The target was an SRPBCC domain-containing protein from Actinomycetota, possibly a single domain of it.

Target sequence: MAGSTGRNNDIISLRIVTQFPAEAARIFSIIGDGGQWPETLDPRILKRNPNSRVIAALADFSRPEFTIEPNTEGCEVTLLHDLIQNDEDRNEYQKLWSAWFKTINKRVTV

Starting nanobody: QVQLVESGGGLVQAEGSLRLSCLVSGDRFGMYLLGWYRQAPGKQREFVARIDSYGDTKYADSVRGRFTISKDNSKKTLYLQMGSLQPEDTAVYYCRLGFIREYWGQGTQVTVSS

The two are predicted to dock like this:
């Protein structure tokens, strides 16, 4: 009988794409400020490319990367959150990021 | 699953000191954003102090210079050293930790008599 229990070393990632009715600079002013992130996270911002990209490290060593691309409707933000430790964390991150993006959308839809 | 158990509360005279402890279950203690909050009777729960996974601290203005937050990763314990206590510090003190989602302890009563 093979005891093939799951391996926890697989790389797990999460991808969310969201359209905002706001200019890239306004979205960058929120996402590029770690103090405005969900309050259970305490990001270390690793890279900021003005109006286009933010990369951070979280305490679990996972790496969210936001790419902001202007378009005719405002801007599109792609979150690629890499190096997540397990599926349960990914599911919790999905809920957390989705709720935060809804909050951002409400702020910028006026 | 994560559990938090606060201890160290009690009755103390003004200008006295207390040390609160919060024992955290689980393997991920070093990853958590850890903090203390307090709630006085008839008031909303308010922030007191926090320490992040990198060891950086933040304090409410009302406690800066009097309270010190610290942690011991080997004991999985968060501490709050409270000095120069005043009656206004009377509250239930709650341990909180955050990582993706947040967890709260049950609280420990601190009463400062004049």
């Amino acid at each position: 009988m093979a005891g093939s229990t799951g391996r926890n070393n697989d790389i797990i990632s999460l991808r969310i794409v969201t359209q905002f009715p706001a200019e890239a600079a306004r979205i960058f002013s929120i996402i590029g400020d770690g103090g405005q992130w969900p309050e259970t996270l305490d990001p270390r911002i690793l890279k900021r490319n003005p109006n286009s990209r933010v990369i951070a490290a979280l305490a679990d060593f996972s790496r969210p990367e936001f790419t902001i691309e202007p378009n005719t409707e405002g801007c599109e933000v792609t979150l690629l959150h890499d190096l997540i430790q397990n599926d349960e964390d990914r599911n919790e991150y999905q809920k957390l990021w989705s709720a935060w993006f809804k909050t951002i959308n409400k702020r910028v839809t006026v | 699953q994560v559990q938090l158990v606060e201890s160290g509360g009690g009755l103390v005279q003004a200008e006295g000191s207390l040390r609160l402890s919060c024992l955290v279950s689980g393997d991920r203690f070093g990853m958590y954003l850890l903090g203390w909050y307090r709630q006085a009777p008839g008031k909303q729960r308010e922030f007191v102090a926090r320490i992040d996974s990198y060891g950086d601290t933040k304090y409410a203005d009302s406690v800066r210079g009097r309270f010190t937050i610290s942690k011991d990763n080997s004991k999985k314990t968060l501490y709050l050293q409270m000095g120069s206590l005043q009656p206004e510090d009377t509250a239930v003190y709650y341990c909180r930790l955050g990582f993706i989602r947040e967890y709260w302890g049950q609280g420990t009563q601190v009463t400062v008599s004049s």

Residues are numbered sequentially along each chain. The target site was largely acidic, spanning loops (E39–D42, A59, D60, Q85, N86), strands (R44, A57, L58, F61) and a helical face (E88, D89, E92, Y93, L96). All structures were computed, and each change in binding reflects a structure prediction, not a measurement. Substitutions were made in the nanobody, and each step was compared with the parent, the best design up to that point.

The first step, Y54Q/F99S, replaced a CDR2 tyrosine lying against target R44 and a CDR3 phenylalanine lying against target D60. The variant was expected to be a weaker binder. It could not be placed reliably on the target, possibly because both rings gave way to polar side chains with less packing surface.

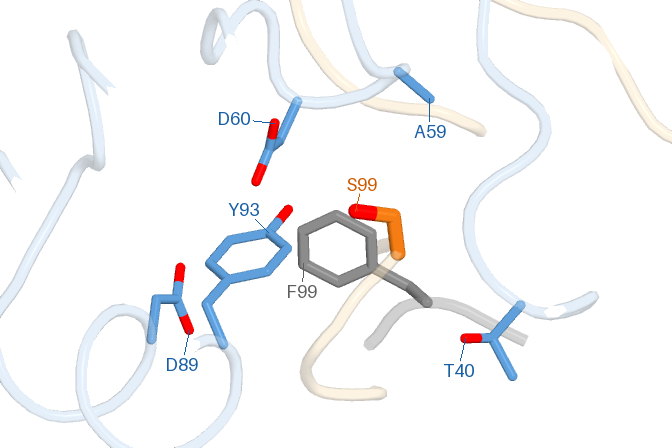
F99S near target T40, D60 and Y93, with the old side chain gray, the new one orange and target residues blue. Throughout, dashed lines are the polar contacts of just the one model drawn; the discussion ignores those that don't recur across predictions.

In D52W/I100W, the original D52 of CDR2 sat close to the like-charged target D42. I100 of CDR3 rested on target D89, E92, Y93 and L96, with a backbone hydrogen bond to T40. Weaker binding was predicted, with no dependable complex. Any relief of charge repulsion may have been outweighed by the bulk of the tryptophans.

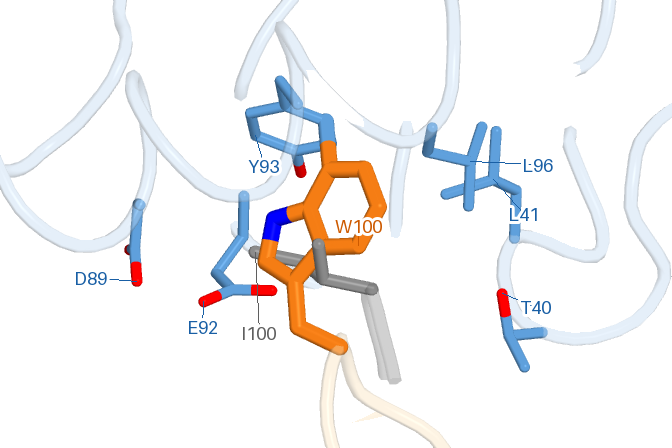
I100W with target T40, D89, E92, Y93 and L96.

G98I added a side chain to a CDR3 glycine that only grazed target T40. Expected binding was about the same, and the parent was kept. The isoleucine did pack against T40, but without evident benefit.

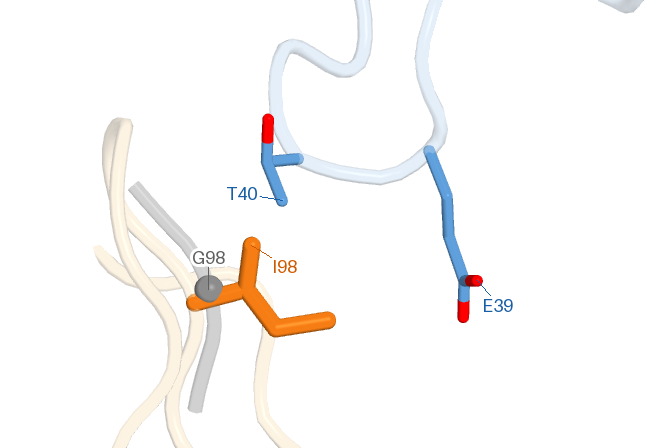
G98I beside target E39 and T40.

L33Y/S53M altered two marginal contacts, those of CDR1 L33 with target E39, T40 and D42, and of CDR2 S53 with target A59. This pair was expected to give a weaker binder. Its position was uncertain, and either larger side chain might have crowded the target's loops.

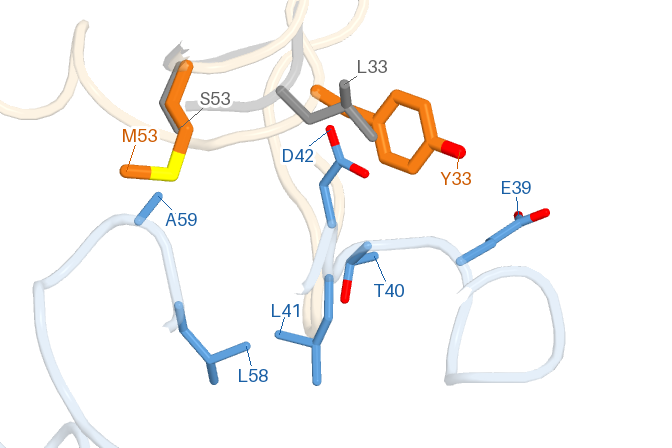
L33Y/S53M laid onto the parent's pose, near target E39–D42, L58 and A59.

R28Q/Y54Q removed the tyrosine at target R44 along with a CDR1 arginine that formed a hydrogen bond to target Q85 and a salt bridge to D89. Predicted binding fell, and no trustworthy arrangement emerged. Glutamine has neither charge nor ring, so either loss could have been responsible.

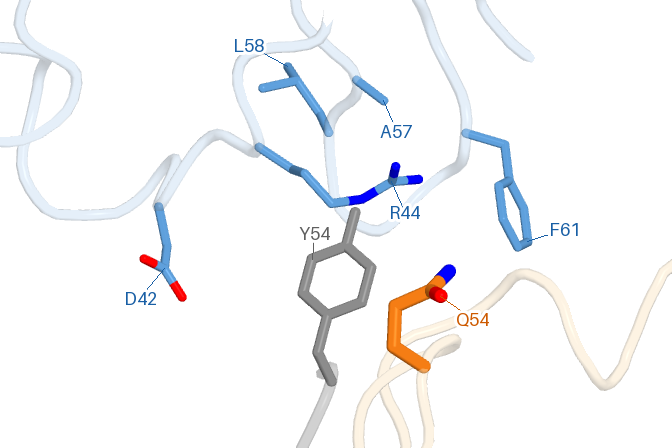
Y54Q with target D42, R44, A57, L58 and F61.

Y54F/F99M returned to the rings facing target R44 and D60. The result was expected to be a weaker binder and lacked a well-defined complex. Both replacements were conservative, suggesting that the tyrosine hydroxyl, the shape of residue 99, or both mattered in this parent.

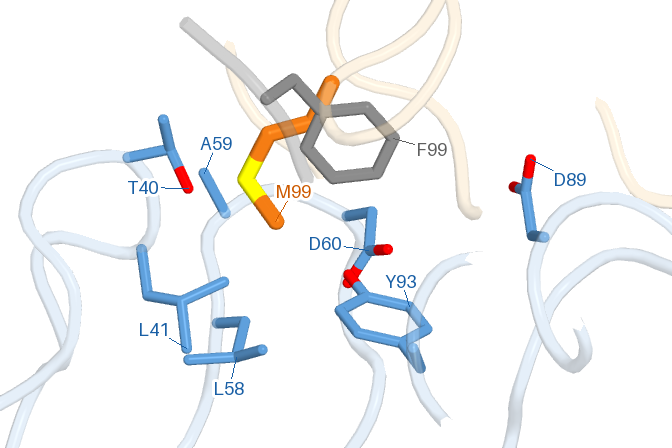
F99M near target T40, A59, D60 and Y93.

I100V shortened the side chain resting on the target's helical face by one carbon. The valine variant was expected to be a weaker binder, with no reliable placement. Since this was the only substitution, the reach of isoleucine toward target E92, Y93 and L96 probably helped seat CDR3.

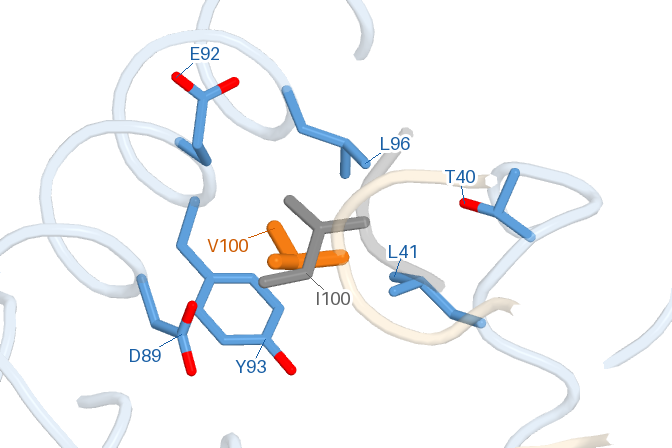
I100V with target D89, E92, Y93 and L96.

Y54L/R96G replaced the tyrosine at target R44 and a CDR3 arginine paired with target E39. The prediction was for weaker binding, and the complex was poorly defined. Glycine cannot form the salt bridge and may have loosened the loop, although the lost ring was an equally possible cause.

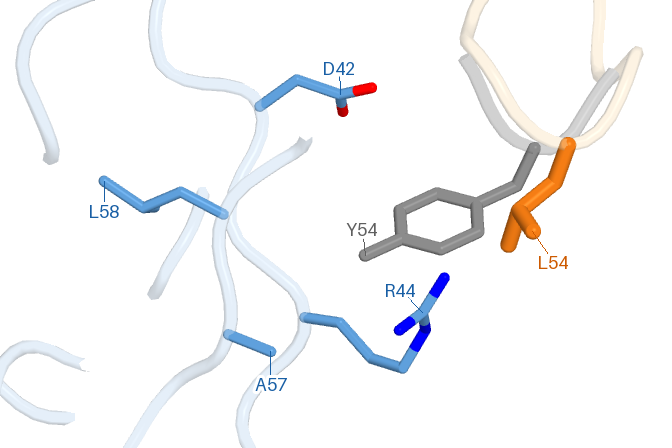
Y54L near target D42, R44, A57 and L58.

Y54Q/F99R again changed the residues against target R44 and D60. A weaker binder was expected, and no convincing complex formed. Arginine might in principle pair with D60, but any such attraction was apparently insufficient alongside Y54Q.

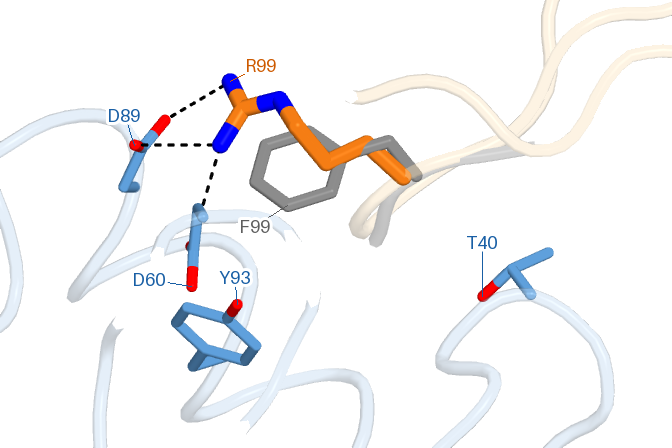
F99R with target T40, D60, D89 and Y93.

R101H replaced a CDR3 arginine lying along target E92. Predicted binding was essentially unchanged, so the parent stayed. Histidine kept the packing and hydrogen-bonded to E92, while binder L33 settled against target D42. A full positive charge therefore seemed dispensable at 101.

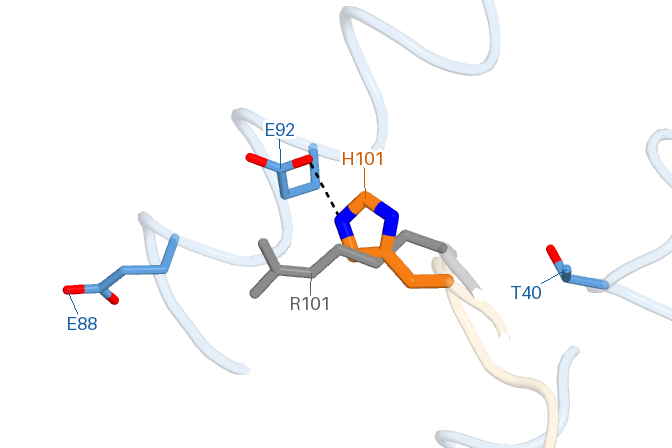
R101H near target T40, E88 and E92.

G98A placed a methyl group on the glycine at the edge of target T40. This variant was expected to be a stronger binder and became the parent. Alanine packed on T40 and may have stiffened CDR3. Isoleucine had made the same contact without a gain, perhaps because its bulk carried an offsetting cost.

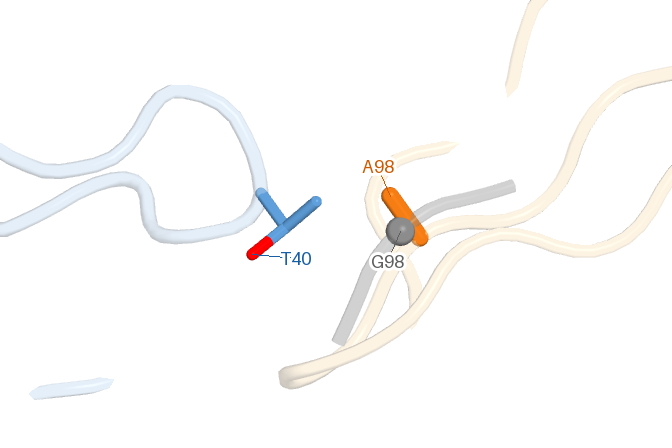
G98A beside target T40.

F99N/R101Y changed the phenylalanine on target D60 and the arginine on target E92. A much stronger binder was expected, and both substitutions were carried forward. N99 made a backbone hydrogen bond to target T40, while Y101 packed on target D89 and E92 and hydrogen-bonded to D89.

Elsewhere, binder R50 gained a salt bridge to target D42, L33 packed against that aspartate, and D52 no longer sat unfavorably close to it. Binder M31 shifted from target A59 to F61, and R28 lost its bond to target Q85. The gain probably reflected a reseating of the whole interface and could not be assigned to either substitution alone.

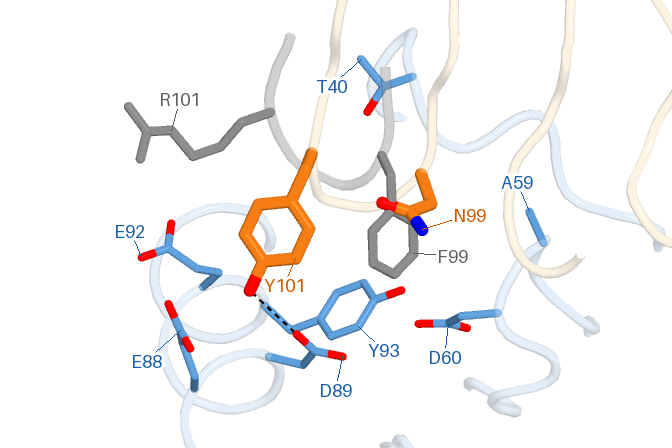
F99N/R101Y with target T40, D60, D89, E92 and Y93.

R28E/D56F acted on the salt bridges from CDR1 R28 to target D89 and from CDR2 D56 to target R44. The variant was expected to be a far weaker binder and could not be positioned with confidence. Neither replacement could keep its ion pair, and glutamate would likely be repelled by D89.

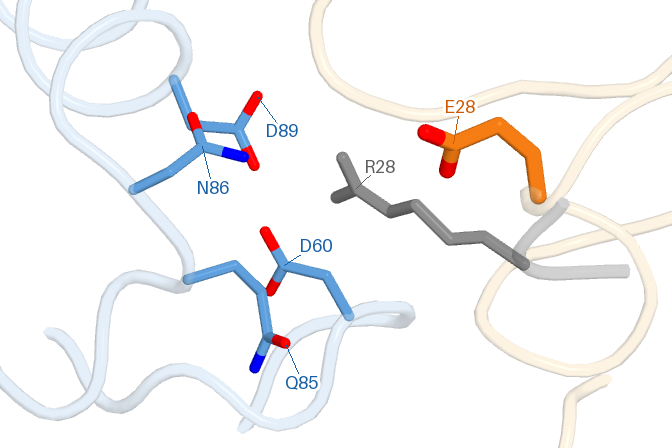
R28E laid onto the parent's pose, near target D60, Q85, N86 and D89.

Y54V/Y101R removed two tyrosines, Y54 now lying on target R44, A57 and F61, and Y101 bonded to target D89. Expected binding dropped sharply. V54 only brushed R44 and F61, and although R101 formed a salt bridge with target E92, that between binder R96 and target E39 disappeared. The new ion pair, with added contacts from binder R28 and I100, apparently did not offset these losses.

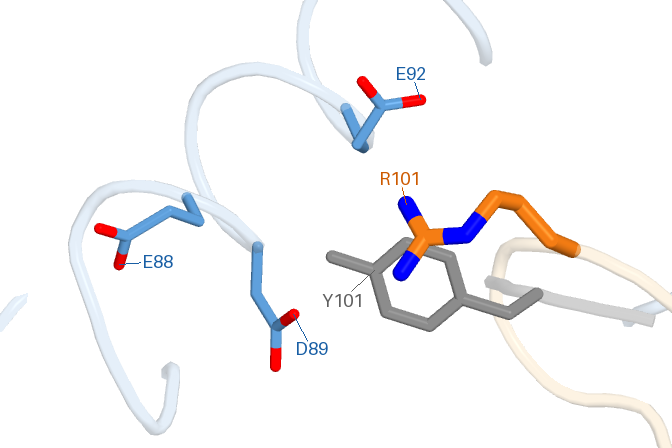
Y101R with target E88, D89 and E92.

Y32F/L33N changed neighboring CDR1 residues, one just touching target A59 and the other packed on target D42. The pair was expected to make a stronger binder and was adopted. F32 remained peripheral, whereas N33 hydrogen-bonded to the backbone of target L41. An amide plausibly suited this polar loop better than leucine, though the substitutions were not tried separately.

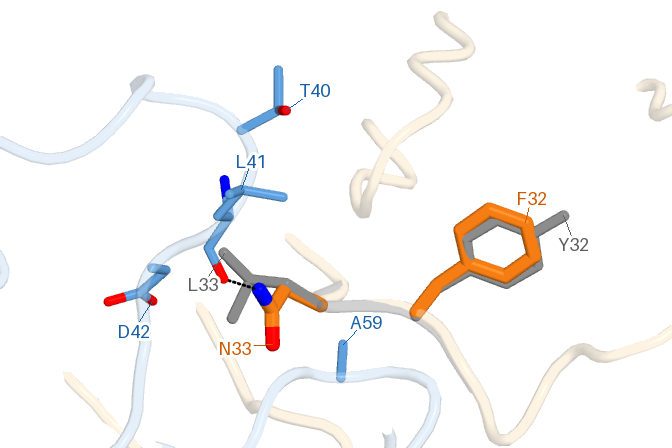
Y32F/L33N near target T40, L41, D42 and A59.

R28Y/I100E replaced the arginine paired with target D89 and the isoleucine resting on target E92 and Y93. Far weaker binding was predicted, with no credible complex. Losing a positive charge and adding a negative one probably both conflicted with the acidic helix.

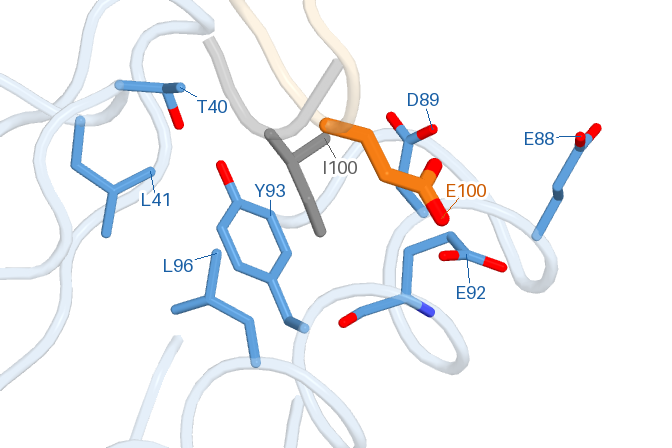
R28Y/I100E is represented by I100E, laid onto the parent's pose near target D89, E92, Y93 and L96.

M31F exchanged the CDR1 methionine that contacted target D60, F61 and Q85. The variant was expected to bind about as well as the parent, which was retained. Phenylalanine reached the same residues, but binder N33 lost its bond to target L41, so that bond may not have been essential.

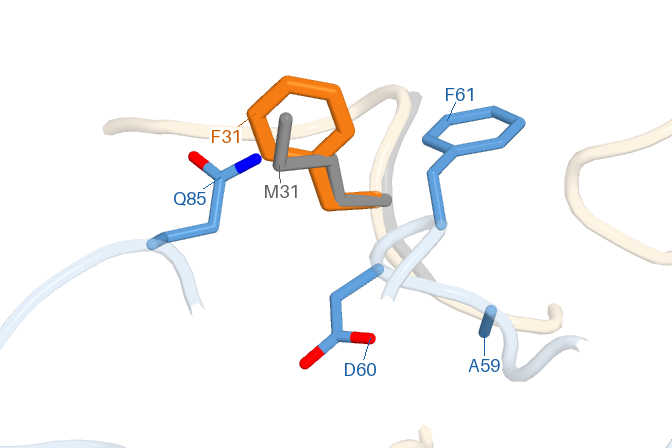
M31F with target A59, D60, F61 and Q85.

In Y54G/Y101R, the original Y54 packed on target R44, A57 and F61 and now also hydrogen-bonded to the L58 backbone, while Y101 engaged target D89 and E92. A much weaker binder was expected. G54 held no lasting contact, R101 formed salt bridges with target E88 and D89, and binder I100 reached D89. Again, added charge pairing did not appear to compensate for losing the tyrosines.

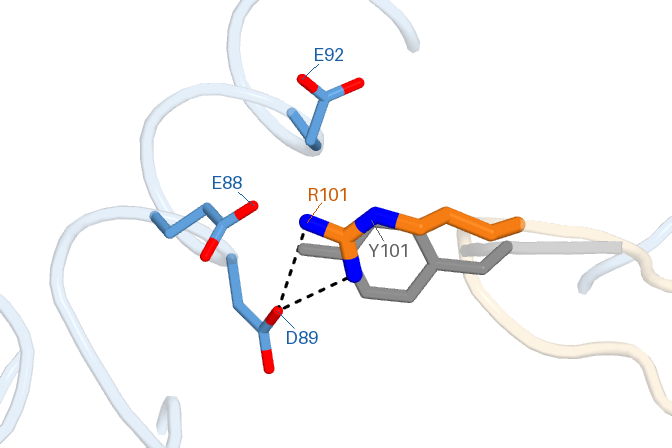
Y101R near target E88, D89 and E92.

The best design overall carried Y32F/L33N/G98A/F99N/R101Y. It was expected to be a far stronger binder than the starting nanobody, and its interface was predicted with confidence.

Final nanobody: QVQLVESGGGLVQAEGSLRLSCLVSGDRFGMFNLGWYRQAPGKQREFVARIDSYGDTKYADSVRGRFTISKDNSKKTLYLQMGSLQPEDTAVYYCRLANIYEYWGQGTQVTVSS

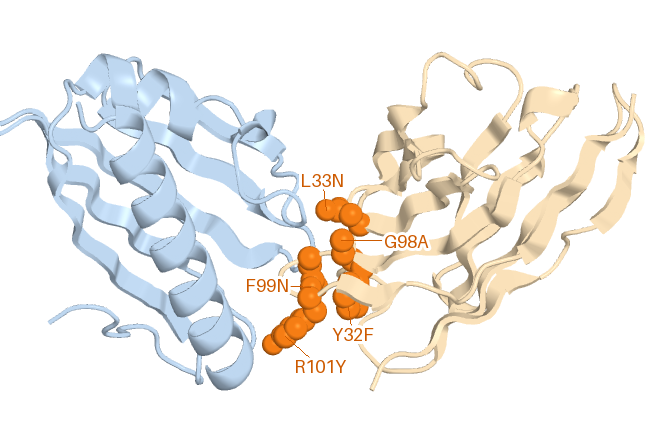
The final complex, with the target pale blue, the binder pale orange and side chains that differ from the start shown as orange spheres.

The predictions favored a binder that matched this target's charges. Binder R28, R50 and R96 paired with target D89, D42 and E39, while binder D52 and D56 paired with target R44. Packing came from isoleucine at 100 against target E92 and Y93, tyrosine at 101 against target D89 and E92, and methionine or phenylalanine at 31 near target F61. Tyrosine at 54 covered the target's strands, and every variant lacking it was predicted to be weaker, though each had a second substitution.

Along the target's T40–D42 loop, the predictions favored alanine at 98 and, each as part of a pair, asparagine at 33 and 99. They disfavored shortening I100 and, within paired substitutions, placing tryptophan or glutamate there, breaking the salt bridges at 28, 56 or 96, or replacing both interface tyrosines.